Mutating an antibody Fv against the heme-degrading monooxygenase HmoA

The target is HmoA from Actinomycetes, possibly a single domain of it: MILEVALIDIRPGEEEAFAAAYRKAHPIVRGTPGFRSIRMTRGVESPSRFVLLVEWDSVEAHLENFRASERFNEWRGLIGQYFAGPPLVEHFTDVPTDA

The starting Fv has these heavy and light variable domains: VH: QVQLVQSGAEVKKPGASVKVSCKAFGYTSDMALVHWVRQAPGQGLEWVGWILPYTGKTNYAQKFQGRVTMTRDTSISTAYMELSRLRSDDTAVYYCARTDLLRPELIIWGQGTMVTVSS VL: DIQMTQSPSSVSASVGDRVTIACRASESIKNLLNWYQQRPGKAPQLLIYAADFLQSGVPSRFSGSGSGTDFTLTINSLQPEDFATYYCQQFYNLPYTFGGGTKLEIK

The site is mostly helical, spanning target V59 to Q81, with an adjoining loop (F83 to P87) and strand (V89, H91). It mixes nonpolar residues such as L63 and A68 with polar ones such as E64, R67, N73 and R76.

Antibody residues are labelled heavy or light and numbered sequentially along each chain. All structures and binding effects are model predictions, and experiments might show otherwise. Each mutant is made from the parent sequence, the best design so far.

1. Light D52->S changes a CDR-L2 aspartate with no stable target contact. Predicted engagement of the target intensifies, and this mutant becomes the parent sequence. The serine makes no steady contact either, but heavy L101 gains a backbone hydrogen bond to target R67, heavy L102 moves from target P86 to F72, and heavy R103 approaches the like-charged target R76. The benefit is presumably indirect.

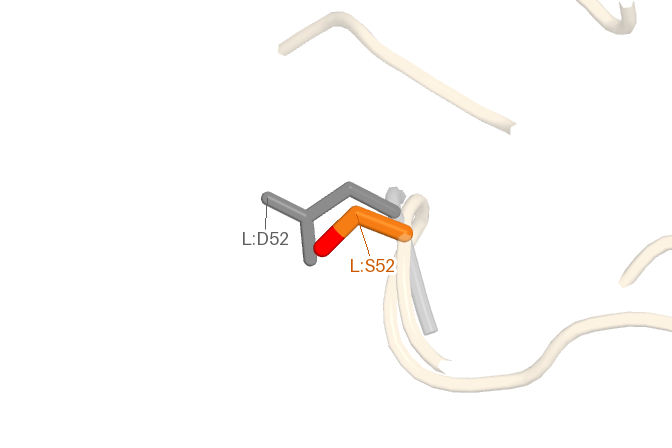
Light D52->S, with the old side chain gray and the new orange; target residues, blue in close-ups, are too distant to appear. Here and below, any dashes link polar atoms that lie close in one sampled model; the text goes by what most predictions agree on, which may be fewer bonds.

2. Light L32->Y/Y96->F alters a CDR-L1 leucine lying against target N73 and E74, and a CDR-L3 tyrosine hydrogen-bonded to N73. The expected effect on affinity is severely detrimental, so the parent sequence stays. No reliable bound arrangement emerges. Phenylalanine lacks the hydrogen-bonding hydroxyl and the new tyrosine may crowd the helix, so either could be responsible.

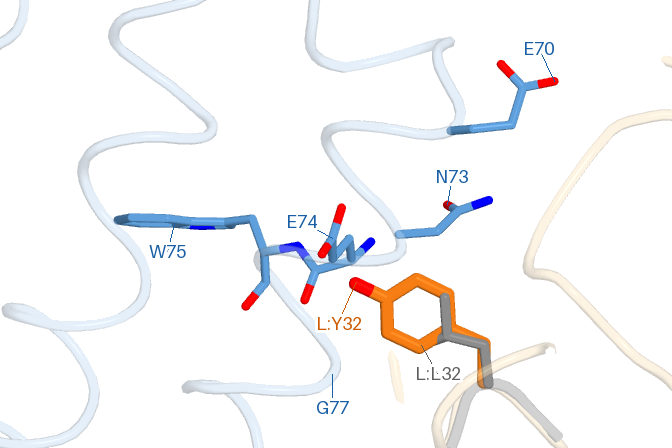
Light L32->Y, overlaid on the parent's pose, with target E70, N73, E74, W75 and G77.

3. Light N31->T/F53->R replaces a CDR-L1 asparagine bonded to the backbone of target G77 and a CDR-L2 ring resting on target Q81. Judged against the parent sequence, the modelled hold is far looser, and both mutations are dropped. Threonine loses the bond, arginine only grazes Q81, and the antibody shifts, breaking heavy L101's bond to target R67. Lost aromatic packing may contribute.

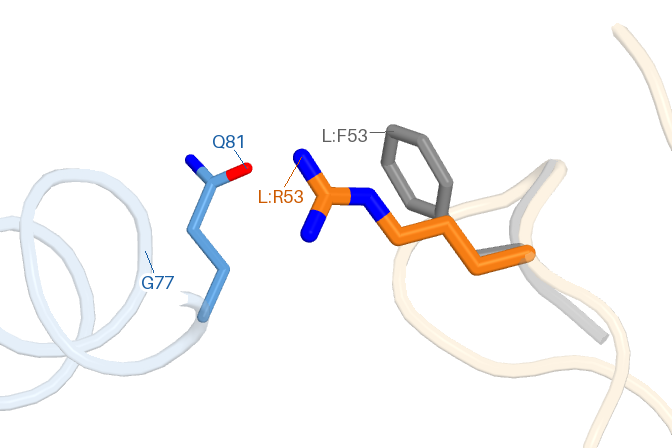
Light F53->R near target G77 and Q81, with the parent overlaid on the new pose.

4. Light N31->H/N93->K changes the same G77-bonded asparagine and a CDR-L3 asparagine that brushes target E70. The pair appears beneficial to predicted binding and is carried forward. Histidine has no steady contact, lysine still only brushes E70, and heavy L102 returns from target F72 to P86. The G77 bond seems dispensable, and lysine may attract the nearby glutamate.

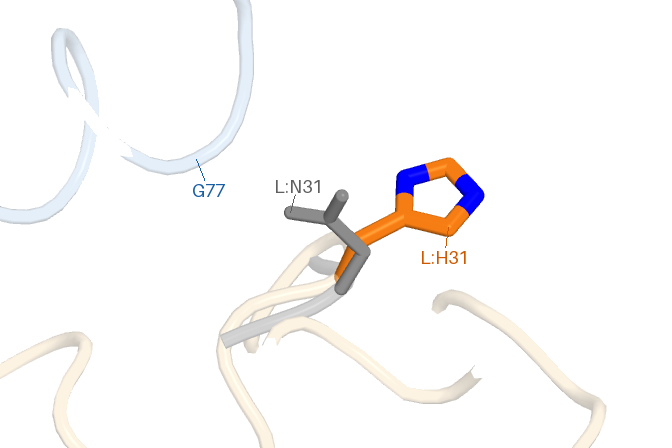
Light N31->H beside target G77.

5. Heavy Y54->F/E105->D with light Y49->D alters a CDR-H2 ring on target V59 and L63, a CDR-H3 salt bridge to target R76, and a framework tyrosine skimming R76 and Q81. The model suggests lower affinity than before, so the parent sequence stands. Phenylalanine keeps both contacts and light D49 skims R76, but heavy D105 loses the bridge, plausibly because aspartate is shorter.

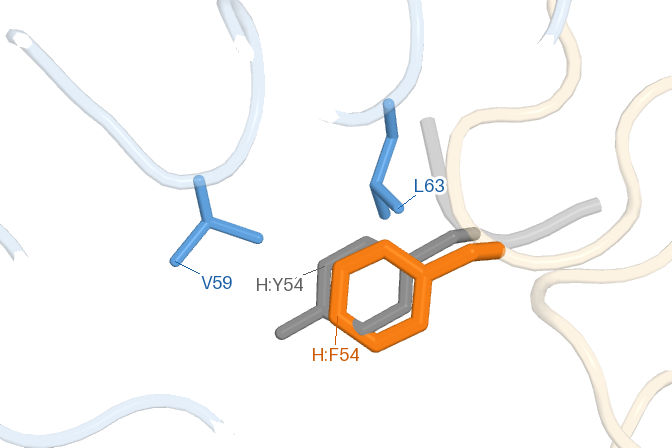
Heavy Y54->F with target V59 and L63.

6. Heavy M31->G with light Y96->F changes a CDR-H1 methionine touching target L63, V89 and H91, and the tyrosine that meets target E70 and bonds to N73. Introduced together, they badly compromise computed affinity and are discarded. The model cannot place the antibody with confidence. Both mutants carrying light Y96->F share this fate, which casts suspicion on the missing hydroxyl, although glycine also removes hydrophobic packing.

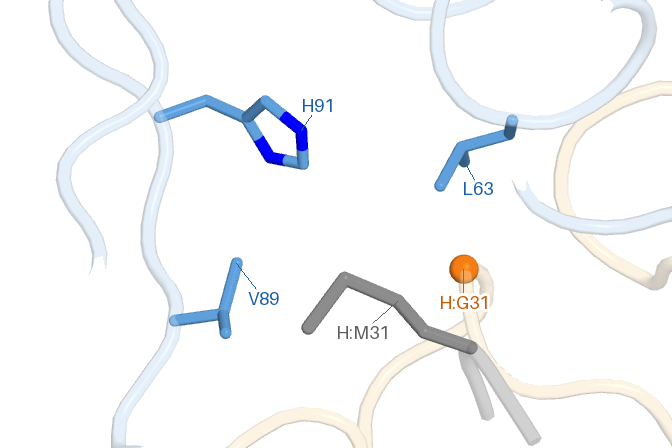
Heavy M31->G with target L63, V89 and H91.

7. Heavy L33->W/W50->Y/R103->Q replaces two residues covering target A68 and a CDR-H3 arginine pressed against target R76. Predicted engagement wanes sharply, and the parent sequence is retained. In a shifted pose, tryptophan meets target L63 and R67, tyrosine hardly reaches A68, and glutamine lies on P86. Light F91 loses its backbone bond to target N73. These disruptions may outweigh any relief of charge repulsion.

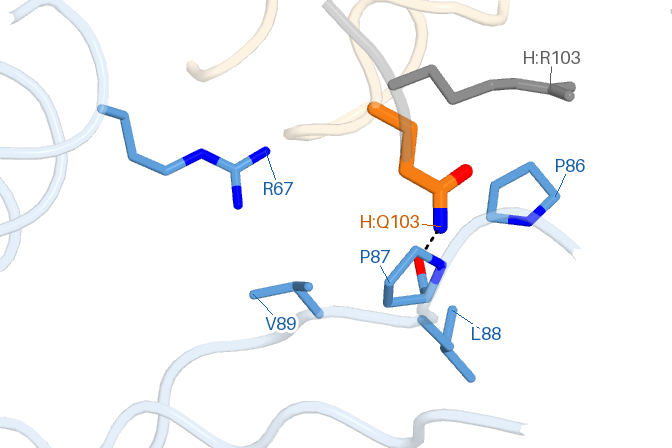
Heavy R103->Q with target R67 and P86 to V89, the parent overlaid on the new pose.

8. Heavy L101->Y with light F53->H changes the CDR-H3 leucine that touches and backbone-bonds target R67, and the ring on target Q81. The expected effect on affinity is detrimental, and neither is kept. Histidine still meets Q81, while tyrosine contacts target R67 and V89 without the hydrogen bond. Its bulk may pull the backbone out of position.

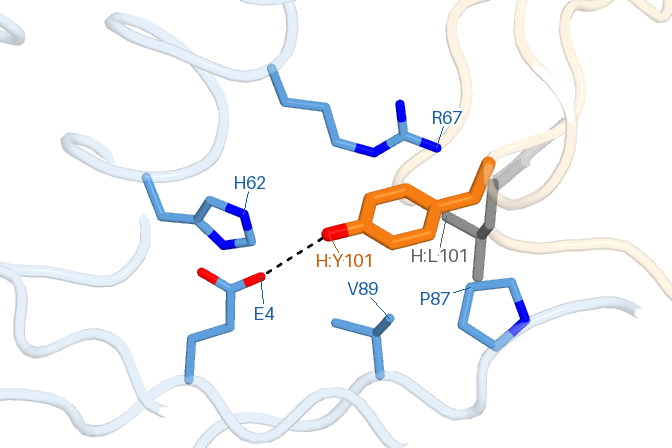
Heavy L101->Y among target E4, H62, R67, P87 and V89.

9. Heavy P104->D with light F91->Y replaces a CDR-H3 proline against target N73 and R76, and a CDR-L3 phenylalanine that touches and backbone-bonds N73. The modelled hold is much looser than that of the parent sequence, which stays. Aspartate forms a salt bridge with R76, but the pose moves, tyrosine leaves N73 for R76, and light K30 loses its bridge to target E74. The new charge pair apparently cannot offset this rearrangement.

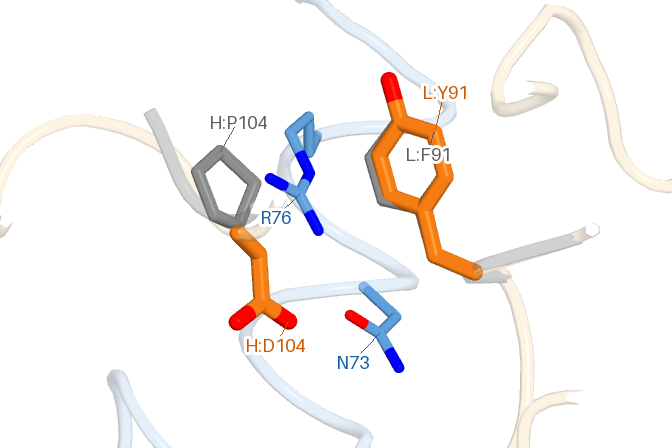
Heavy P104->D and light F91->Y with target N73 and R76, the parent overlaid on the new pose.

10. Heavy L33->I/K57->R/L101->T alters side chains contacting target A68, E64 and R67, respectively. The combination appears highly detrimental to predicted binding and is set aside. Isoleucine keeps A68, arginine adds a salt bridge to E64, and threonine retains the backbone bond to R67 but not the packing. Heavy L52, heavy L102 and light L94 also lose contacts, suggesting a poorer overall fit.

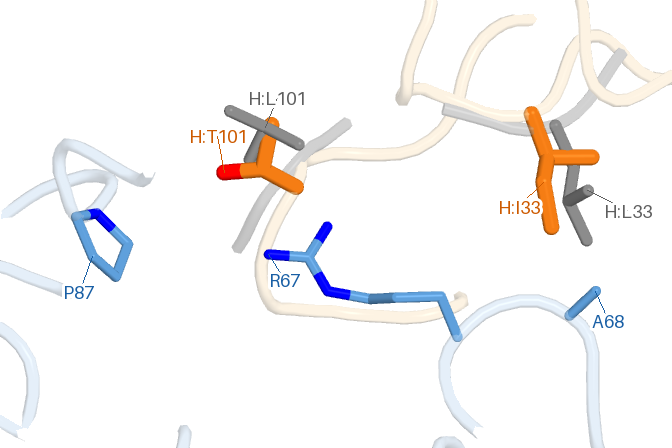
Heavy L33->I/L101->T with target R67, A68 and P87.

11. Heavy Y54->L alone replaces the ring lying on target V59 and L63. The model suggests that this lowers affinity, so tyrosine stays. Leucine keeps only L63, and heavy L52 loses target E64. In this pose, the smaller side chain probably cannot span the nonpolar patch.

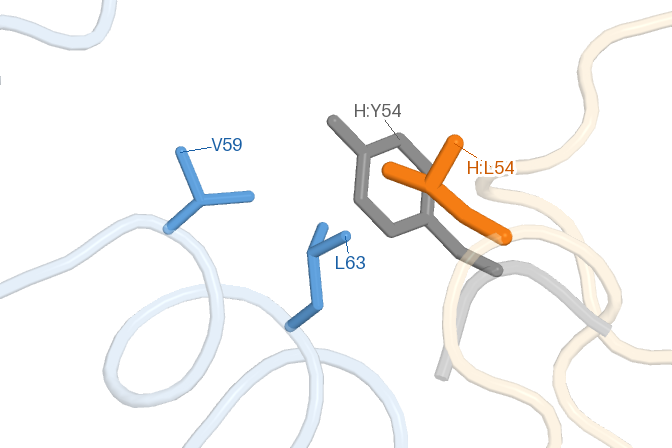
Heavy Y54->L with target V59 and L63.

12. Heavy T55->P with light K30->E changes a CDR-H2 threonine hydrogen-bonded to target E64 and a CDR-L1 lysine paired with target E74. In the antibody, they give a severely compromised predicted affinity and are dropped. No dependable pose is found. Proline removes the hydroxyl and constrains the backbone, while glutamate may repel E74; their effects cannot be separated.

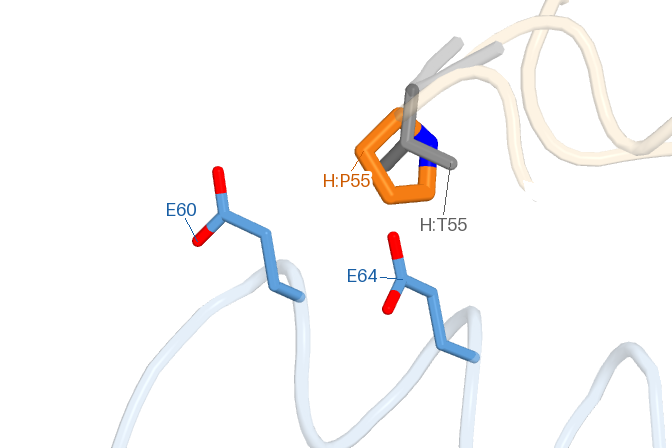
Heavy T55->P, overlaid on the parent's pose, with target E60 and E64.

13. Heavy Y54->I/P104->D replaces the ring on target V59 and L63 and the proline against target N73 and R76. Computed engagement intensifies, giving a new parent sequence. The pose shifts: isoleucine meets target E60 and L63, aspartate bridges to R76, and heavy M31, T55 and L101 gain packing while heavy L33, L52 and L102 lose some. The aspartate makes the same bridge in mutant 9, so its value seems to depend on the accompanying mutation.

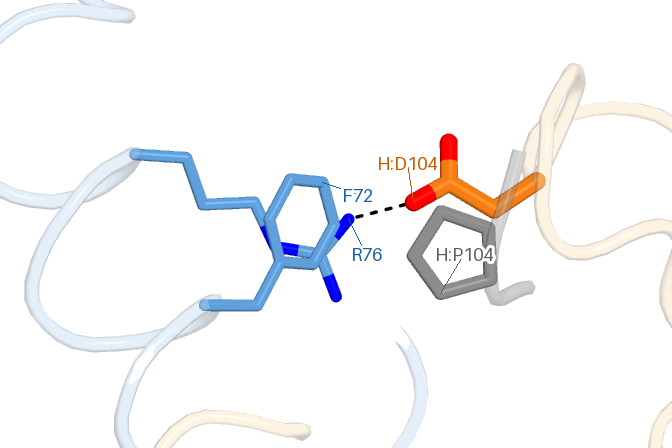
Heavy P104->D with target F72 and R76, the parent overlaid on the new pose.

14. Heavy V34->I/I54->L with light K30->F changes a CDR-H1 valine without steady contact, the isoleucine on target E60 and L63, and a lysine now resting on target G77. The modelled hold is firmer than the parent's, and all three are kept. Heavy I34 stays off the target, leucine preserves both contacts, and phenylalanine covers target G77 and L78. Heavy L33 regains target A68, heavy D104 adds a bridge to target R67, and light Y92 hydrogen-bonds target E74. A ring plausibly suits that nonpolar surface, though no mutation is tested alone.

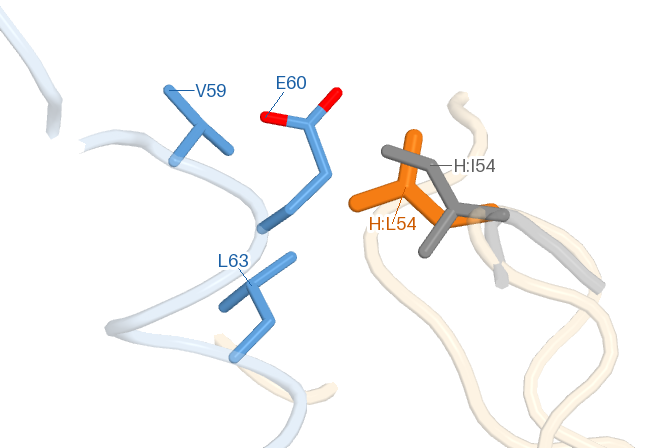
Heavy I54->L with target V59, E60 and L63.

15. Light K93->V replaces the lysine brushing target E70. It appears detrimental to predicted binding, so lysine stays. Valine also brushes E70, and heavy K57 and R103 gain contacts, but the interactions just gained by heavy L33, heavy D104 and light Y92 disappear. Losing a positive charge near the acidic stretch of helix may unsettle them.

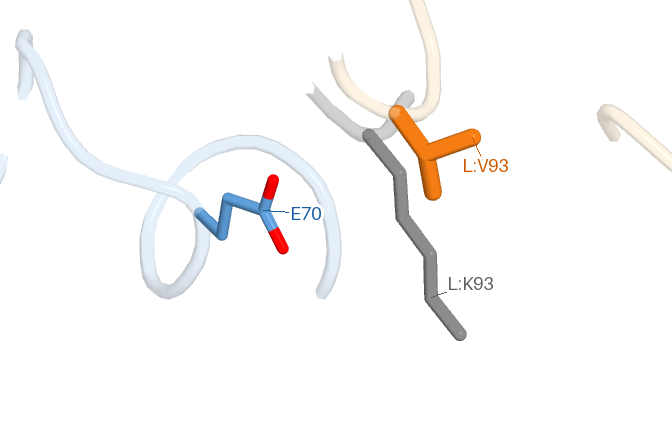
Light K93->V beside target E70.

The best design is mutant 14, carrying heavy V34->I/Y54->L/P104->D and light K30->F/N31->H/D52->S/N93->K. Its interface is confidently modelled, and it is predicted to bind far better than the start.

Its sequence is: VH: QVQLVQSGAEVKKPGASVKVSCKAFGYTSDMALIHWVRQAPGQGLEWVGWILPLTGKTNYAQKFQGRVTMTRDTSISTAYMELSRLRSDDTAVYYCARTDLLRDELIIWGQGTMVTVSS VL: DIQMTQSPSSVSASVGDRVTIACRASESIFHLLNWYQQRPGKAPQLLIYAASFLQSGVPSRFSGSGSGTDFTLTINSLQPEDFATYYCQQFYKLPYTFGGGTKLEIK

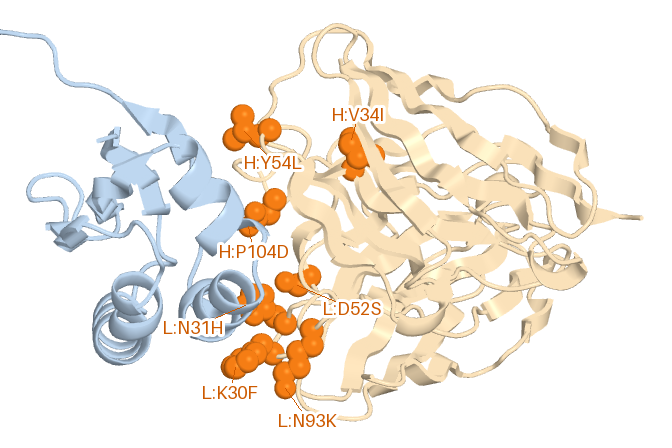
The final complex, with the target pale blue, the antibody pale orange and the changed side chains as orange spheres.

The predictions favor nonpolar packing around a polar center. Hydrophobic heavy M31, L33, W50, L54 and L101 cover target L63 and A68, while heavy L102 reaches target V89 and H91. Aromatic light F30 lies on target G77 and L78, and light F53 on target A84 and G85. An acid at heavy 104 pairs with target R67 and R76, heavy T55 bonds to target E64, and light Y96 joins the backbones of light F91 and Y92 in holding target N73. Single mutations favor serine over aspartate at light 52 and lysine over valine at light 93.

The predictions disfavor combinations that remove the hydrogen bonds to target N73, replace heavy L101, strip the side chain from heavy M31 or put an acid near target E74. An added salt bridge does not ensure a predicted gain. Side chains are best judged in the current pose, since leucine at heavy 54 loses to tyrosine in one setting yet belongs to the best design in another.